Side chains at the interface of a nanobody and a DUF427 protein

The target is a DUF427 domain-containing protein from Agaricales: MPRVMLNGTVLAQSDKTVVVEGNHYFPPSSVDKSLLSESKTHTVCPWKGTASYYNATVGKNEVNDIAWFYPHPSDKAKNIQDYVAFYKNKVEID

The starting binder is a nanobody of 121 residues: QVQLVESGGGVVQPGRSLRLSCAASGFSLSDYGMGWYRQAPGKQRELVARIGGINGSTFYADSVKGRFTISRDNSKNTMYLQMNSLKPEDTAVYYCAAKDGYKPRHGYDYWGQGTQVTVSS

In silico complex, binder last:
């Protein structure tokens, strides 16, 4: 069961992730958004659409752009709408 | 009306225990991330412990690990902080706070008024 941690705190855990391009995309309901805040960062993927980003804060640890999601994905990526993926170099995934 | 109310504070000797309660009214805690913060005189407010709203994952500040335990009873709409082996440096006003587990907002949605904990001989 994929699990994402930041300094021992679980940010997301689910056995229903979708893997796209080597990244686990977590169902929105499996992500503890009380640890997250919206980032102003956006990027464009040619085939998935525009990604929005989250920052995380746990205690004094603040990590900008720790995760991304597609609130309005293109048709080919509708199966991951609002699913959250995390940067492997900013979290622990097991 | 939405409210968080802390209770259980008091004056205790070092090495003793206290249990703080944070009772919520006007909303359900079951989907909220909850935290205990403390503020000593002349110090900034600091996070002591958090419990996740979605997965129940806990976080503890290094200064309280192994001594404090955060928990939640959704049937009573209440969060707790069990504080064991209390030290004088634990003296502070303790605040509970809640943030919706599904909405990534800046800051906490609700704060309690605080309860005083004083550890002295």
């Amino acid at each position: 069961m994929p699990r994402v941690m930041l300094n021992g705190t679980v940010l997301a855990q689910s056995d229903k992730t979708v893997v796209v391009e080597g990244n686990h995309y977590f169902p929105p309901s499996s992500v503890d958004k009380s640890l997250l805040s919206e980032s102003k960062t956006h990027t464009v993927c040619p085939w998935k659409g525009t990604a929005s980003y989250y920052n995380a804060t746990v205690g004094k640890n603040e990590v900008n752009d720790i995760a991304w999601f597609y609130p309005h994905p293109s048709d080919k990526a509708k199966n991951i709408q609002d699913y959250v993926a995390f940067y492997k170099n900013k979290v622990e995934i097991d | 009306q939405v409210q968080l109310v802390e209770s259980g504070g008091g004056v205790v000797q070092p090495g003793r225990s206290l249990r703080l309660s944070c009772a919520a009214s006007g909303f359900s805690l079951s989907d909220y991330g909850m935290g205990w913060y403390r503020q000593a005189p002349g110090k900034q407010r600091e996070l002591v412990a958090r419990i996740g709203g979605i997965n129940g994952s806990t976080f503890y500040a290094d200064s309280v690990k192994g001594r404090f335990t955060i928990s939640r009873d959704n049937s009573k709409n209440t969060m707790y902080l069990q504080m064991n082996s209390l030290k004088p440096e634990d003296t502070a006003v303790y605040y509970c706070a809640a943030k919706d587990g599904y909405k990534p907002r800046h800051g906490y949605d609700y704060w309690g008024q605080g309860t005083q904990v004083t550890v002295s001989s």

The site takes in the target's strand residues T9 and V10, a largely helical stretch from S29 to L35, the strand from L36 to E38, and nearby Y54, V58 and G59. The nanobody meets it mainly with two loops, CDR2 and CDR3. Numbering runs sequentially along each chain, not by an antibody scheme. Every structure and effect on binding here is computed, a presumably reasonable guess rather than a measurement.

We begin with I54L in CDR2, where the isoleucine rests against the target's S30 and D32. Which is expected to bind more tightly, this candidate or the starting design?

Prediction: the starting design, so I54 stays. The leucine variant cannot be placed reliably on the target. Leucine is the same size but branches farther from the backbone, so shape may matter here.

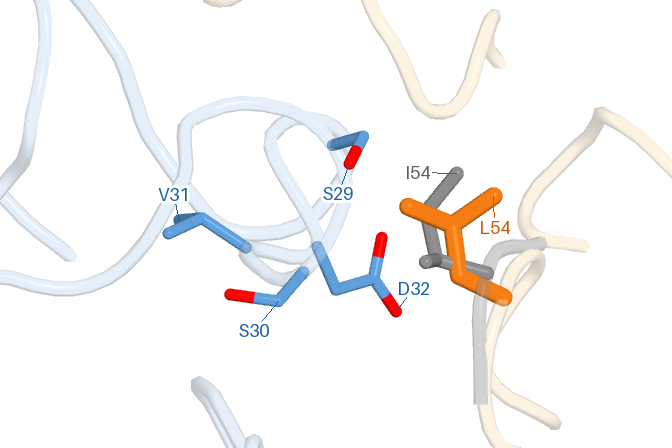
I54L beside target S29, S30, V31 and D32, with the old side chain gray, the new one orange and target residues blue. The close-ups each come from a single predicted structure, whose polar contacts are dashed; the discussion ignores those that don't recur across predictions.

In CDR3, P104 lies against the target's K33, L36, S37 and Y54 and shares a backbone hydrogen bond with E38. What consequence does P104A have for modelled binding?

Prediction: binding becomes stronger, and P104A is carried forward. Alanine keeps all those contacts except K33, while binder G53 loses its bond to target D32. Perhaps removing the proline ring lets the loop settle more comfortably along the target strand.

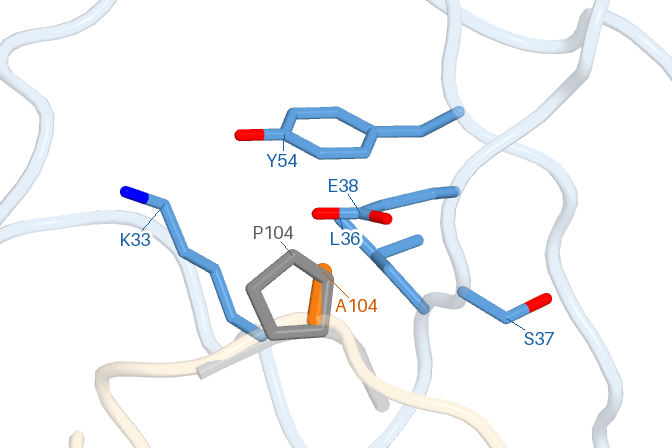
P104A with target K33, L36, S37, E38 and Y54.

Also in CDR3, D100 only grazes the target's K33 and S34. Does D100N give better predicted affinity than the best design so far?

Prediction: no, far poorer affinity, and D100 stays. No dependable bound arrangement emerges. The lost negative charge might matter in this version of the loop, but such slight contacts do not explain the result.

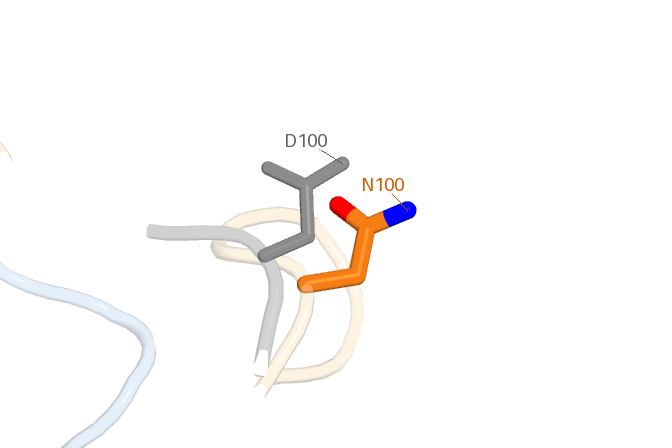
D100N, with the variant laid onto the earlier design's pose.

D100I puts a branched hydrocarbon in place of that same aspartate at the fringe of target K33 and S34. What does it do to computed affinity?

Prediction: it lowers affinity sharply and is dropped. Again the binder's placement is uncertain. With both a polar and a nonpolar substitute faring badly, the loop as it stands may rely on aspartate for its shape.

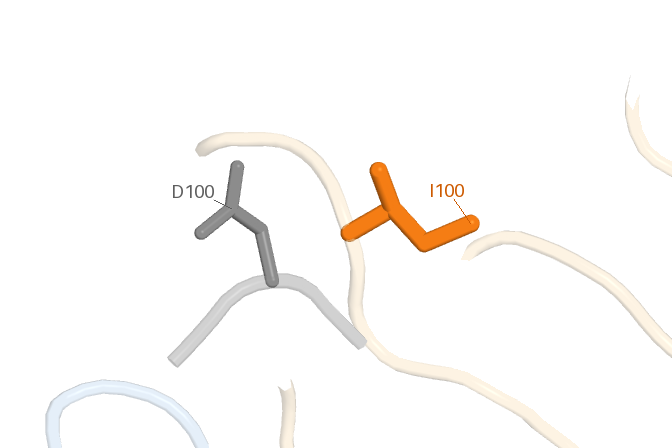
D100I, superimposed on the earlier design's pose.

F59 in CDR2 leans on the target's V58 and G59. Would you expect F59N to favour or disfavour binding?

Prediction: it does neither, and F59 remains. Asparagine gives up the ring's packing but hydrogen bonds to target T9, while the binder's framework residue L47 comes against target G59. These gains plausibly offset the loss.

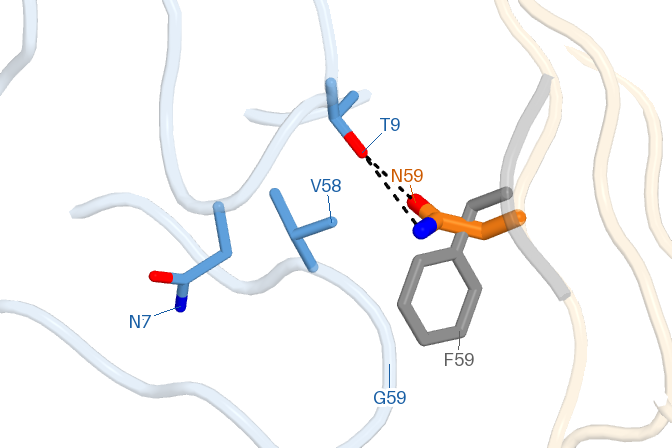
F59N with target N7, T9, V58 and G59.

Now take T58Q+G101A. T58 in CDR2 just brushes target T9, and G101 in CDR3 bonds backbone to backbone with target K33. On predicted binding, keep or toss?

Prediction: keep, since binding improves greatly. Both new residues make the same contacts as the old. Elsewhere, binder G53 regains its bond to target D32, binder S57 meets target T9, and binder N55 loses its bond to the backbone of target V10. Alanine may steady a loop that glycine leaves flexible, but neither replacement is tried alone, so the credit belongs to the pair.

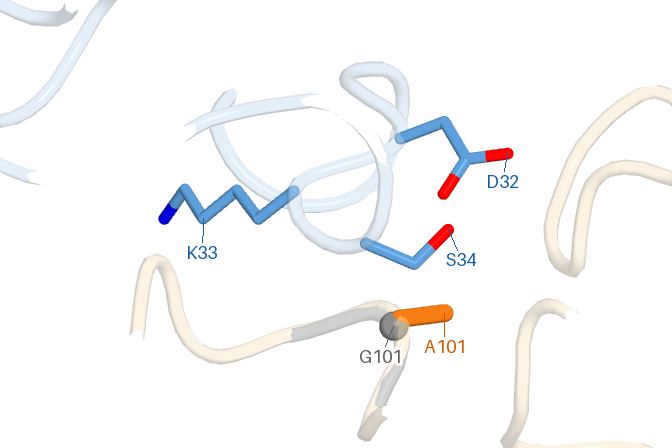
G101A with target D32, K33 and S34.

The best design so far carries T58Q+G101A+P104A, and its D100 still only skims target K33 and S34. Compare it with its D100N variant: which is modelled to bind more tightly?

Prediction: the D100N variant, which is carried forward. Asparagine touches those residues just as lightly, and binder S57 loses its contact with target T9, so the contacts offer no explanation. The same replacement fares very badly before T58Q+G101A, which suggests that this pair changes what position 100 can accept.

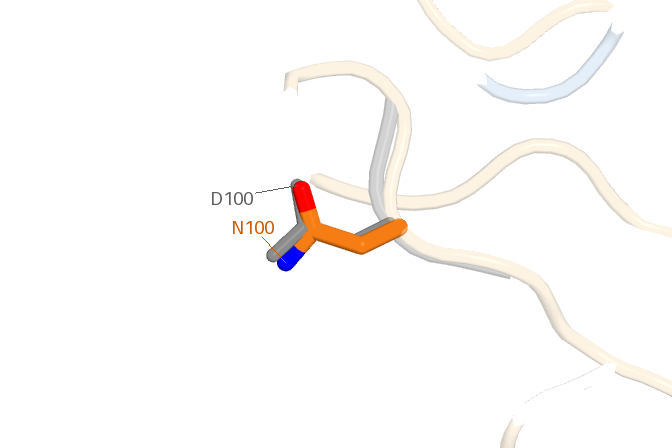
A close view of D100N.

I54R+A101Y enlarges a side chain in each loop. Binder I54 sits against target S30 and D32, and A101 holds the backbone bond to target K33. What is the expected consequence for binding?

Prediction: binding becomes much weaker, and neither replacement is kept. There is no trustworthy pose to inspect. A long charged chain or a bulky ring could crowd the target's helical stretch, though we cannot say which is responsible.

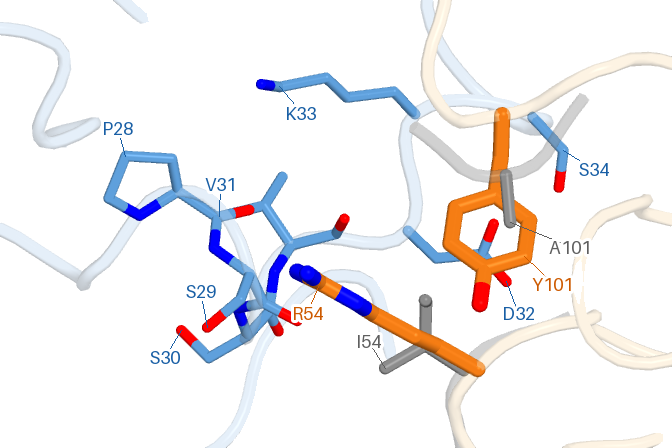
I54R+A101Y laid onto the earlier design's pose, with target residues P28 through S34.

Consider I54L on the present background, where the isoleucine still contacts target S30 and D32. Is its computed affinity better than that of the best design so far?

Prediction: no, poorer affinity, so I54 stays. This time leucine has a clear position, touching target V31 as well as S30 and D32. Reaching more residues need not mean fitting better, and isoleucine's branch near the backbone probably suits this surface.

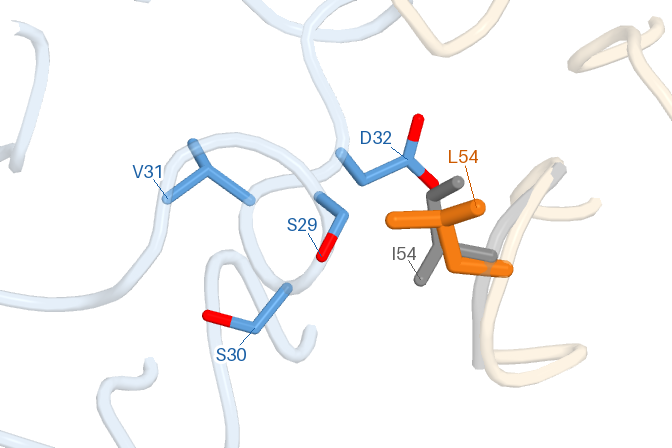
I54L with target S29, S30, V31 and D32.

R50 in CDR2 now hydrogen bonds to both the backbone and the side chain of target S34. What does R50Y do to predicted affinity?

Prediction: it lowers affinity greatly and is set aside. The candidate finds no convincing position on the target. Losing arginine's bonds and accommodating a rigid ring are both possible costs, which this candidate alone cannot separate.

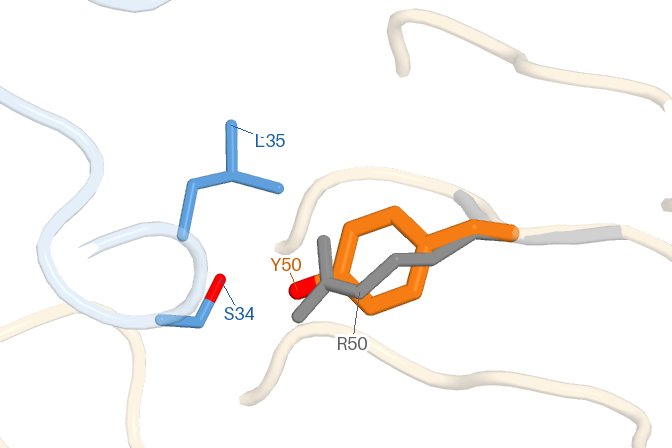
R50Y overlaid on the earlier design's pose, with target S34 and L35.

R50I exchanges the same arginine, bonded to target S34, for a shorter nonpolar residue. Should we expect it to favour or disfavour binding?

Prediction: it favours binding and is carried forward. Isoleucine lightly touches target L35 and G59, and the backbone of binder I54 gains a bond to target D32. Arginine's bonds are thus dispensable, and tyrosine's trouble is more likely its bulk or shape. A compact hydrocarbon may avoid the cost of stripping water from a charge beside target L35.

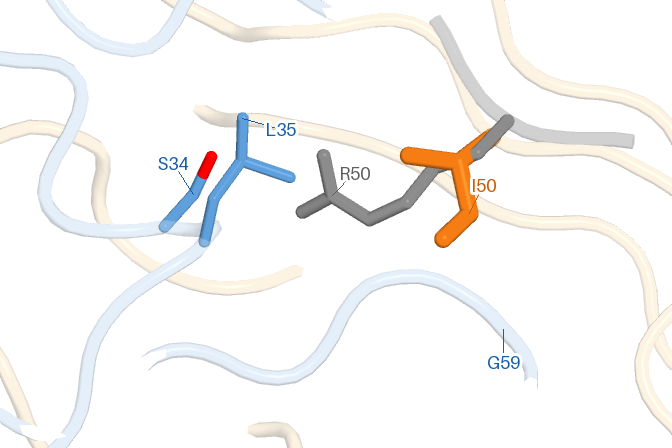
R50I with target S34, L35 and G59.

Next is S57D+H106N. S57 in CDR2 nestles against target T9 and V10 and bonds to the V10 backbone. H106 in CDR3 rests on target S37 and bonds to the E38 backbone. Keep or toss, going by modelled binding?

Prediction: toss, as binding worsens greatly. D57 retains the V10 contacts but loses T9, and N106 only grazes S37 and E38. Binder I54 also leaves target S30, while A104 reaches target K33. A charge against the strand may be costly, or asparagine too short to stand in for histidine, or both.

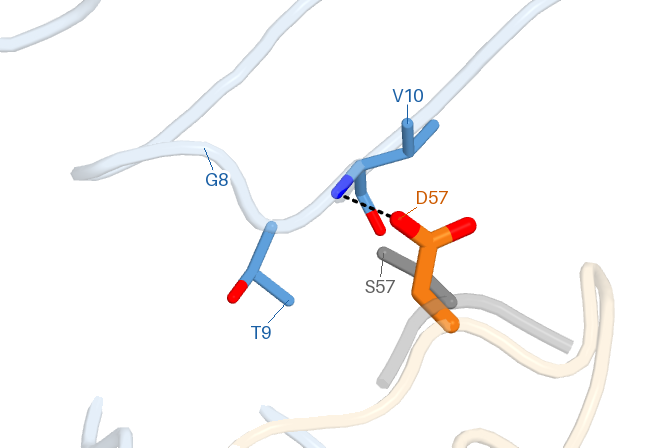
S57D with target G8, T9 and V10.

Binder I54 now contacts target S30 and D32 and bonds to D32 through its own backbone. I54V shortens it by one carbon. Which is predicted to bind more tightly, this candidate or the best design so far?

Prediction: neither, as they look equivalent, and I54 is retained. Valine preserves all those contacts, and binder Y102 comes against target S29. Both side chains branch at the beta carbon, a feature that seems to matter more than length.

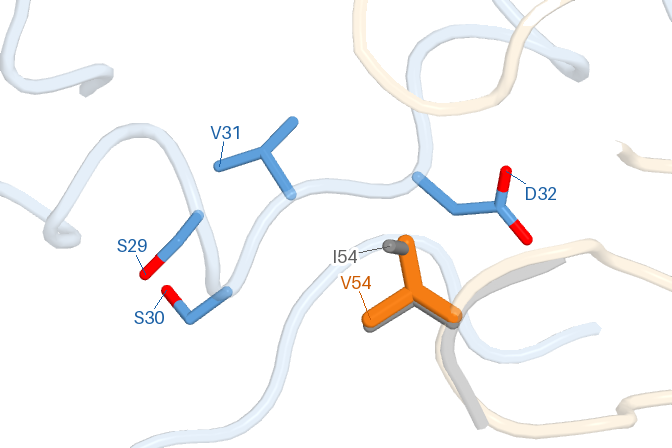
I54V with target S29, S30, V31 and D32.

I54N places a polar amide where the isoleucine meets target S30 and D32. What follows for computed binding?

Prediction: binding becomes much weaker, and the replacement is dropped. Asparagine bonds to the backbone of target V31 and still touches D32, but loses S30 and the backbone bond to D32. Binder N55 regains its bond to target V10. The added hydrogen bonds apparently cannot repay the loss of a well-shaped nonpolar contact.

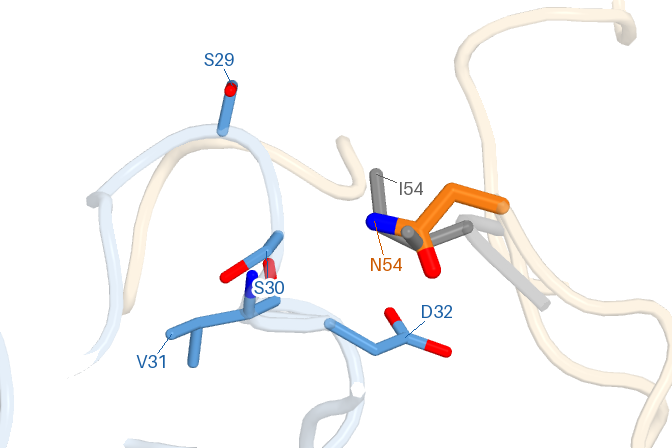
I54N with target S29, S30, V31 and D32.

K99H+A101W brings two rings into CDR3. K99 lies along target S34 and bonds to the backbone of target L36, while A101 pairs its backbone with that of target K33. Is affinity expected to exceed that of the best design so far?

Prediction: no, it is far poorer, and both replacements are discarded. The complex is too uncertain to read contacts from. Histidine may lack lysine's reach and tryptophan may crowd the helix, but the pair hides their separate effects.

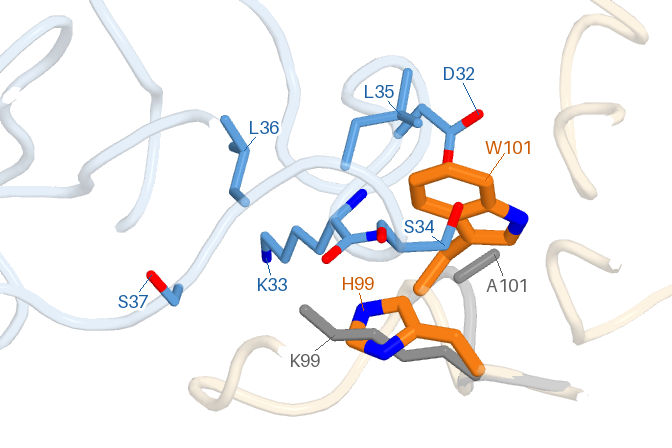
K99H+A101W laid onto the earlier design's pose, with target residues D32 through S37.

I54L+R105A alters the binder's isoleucine at target S30 and D32, along with a CDR3 arginine that only brushes target L36 and S37. What does it do to modelled affinity?

Prediction: it lowers affinity and is not kept. Leucine retains isoleucine's contacts and adds target V31, A105 remains peripheral, and binder K99 gains bonds to the backbones of target K33 and S34. These gains do not explain the decline. It matches leucine's showing on its own, though the part played by R105A is unknown.

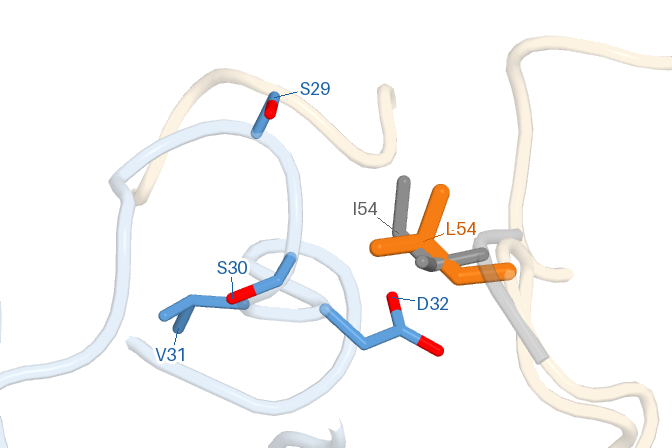
I54L with target residues S29 through D32.

The best design overall carries R50I+T58Q+D100N+G101A+P104A. Its interface is modelled with confidence, and it is predicted to bind far better than the start.

Its sequence is: QVQLVESGGGVVQPGRSLRLSCAASGFSLSDYGMGWYRQAPGKQRELVAIIGGINGSQFYADSVKGRFTISRDNSKNTMYLQMNSLKPEDTAVYYCAAKNAYKARHGYDYWGQGTQVTVSS

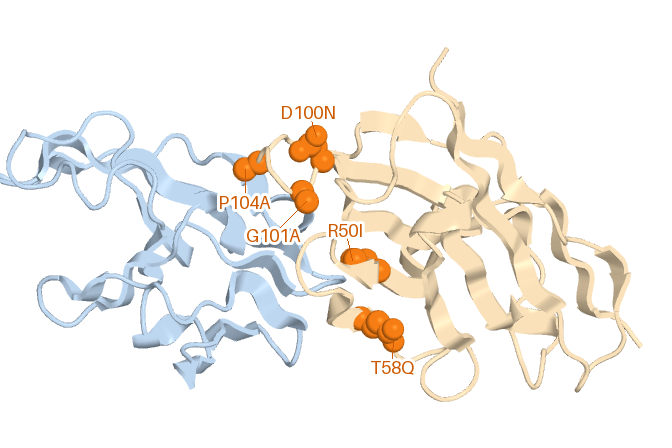
The whole final complex, with the target pale blue, the binder pale orange and the side chains that differ from the start as orange spheres.

So what does this target want from a binder? In CDR2, the predictions favour G53 and I54 offering their backbones to target D32, N55 and S57 lying against target V10, and F59 covering target V58 and G59, although asparagine does about as well at 59. Position 54 is best served by a nonpolar, beta-branched side chain, either isoleucine or valine. Position 50 prefers compact isoleucine to arginine.

In CDR3, the predictions favour alanines at 101 and 104, whose backbones pair with those of target K33 and E38, with K99 and H106 reaching the backbones of target L36 and E38. The support for A101 comes only together with Q58, and N100 helps only once that pair is present.

The predictions argue against leucine or asparagine at binder position 54 and tyrosine at 50. They also disfavour the pairs that put a large aromatic ring at 101, and S57D+H106N. Across these candidates, side chains that fit compactly and preserve the backbone hydrogen bonds are a better guide to predicted binding than extra contacts alone.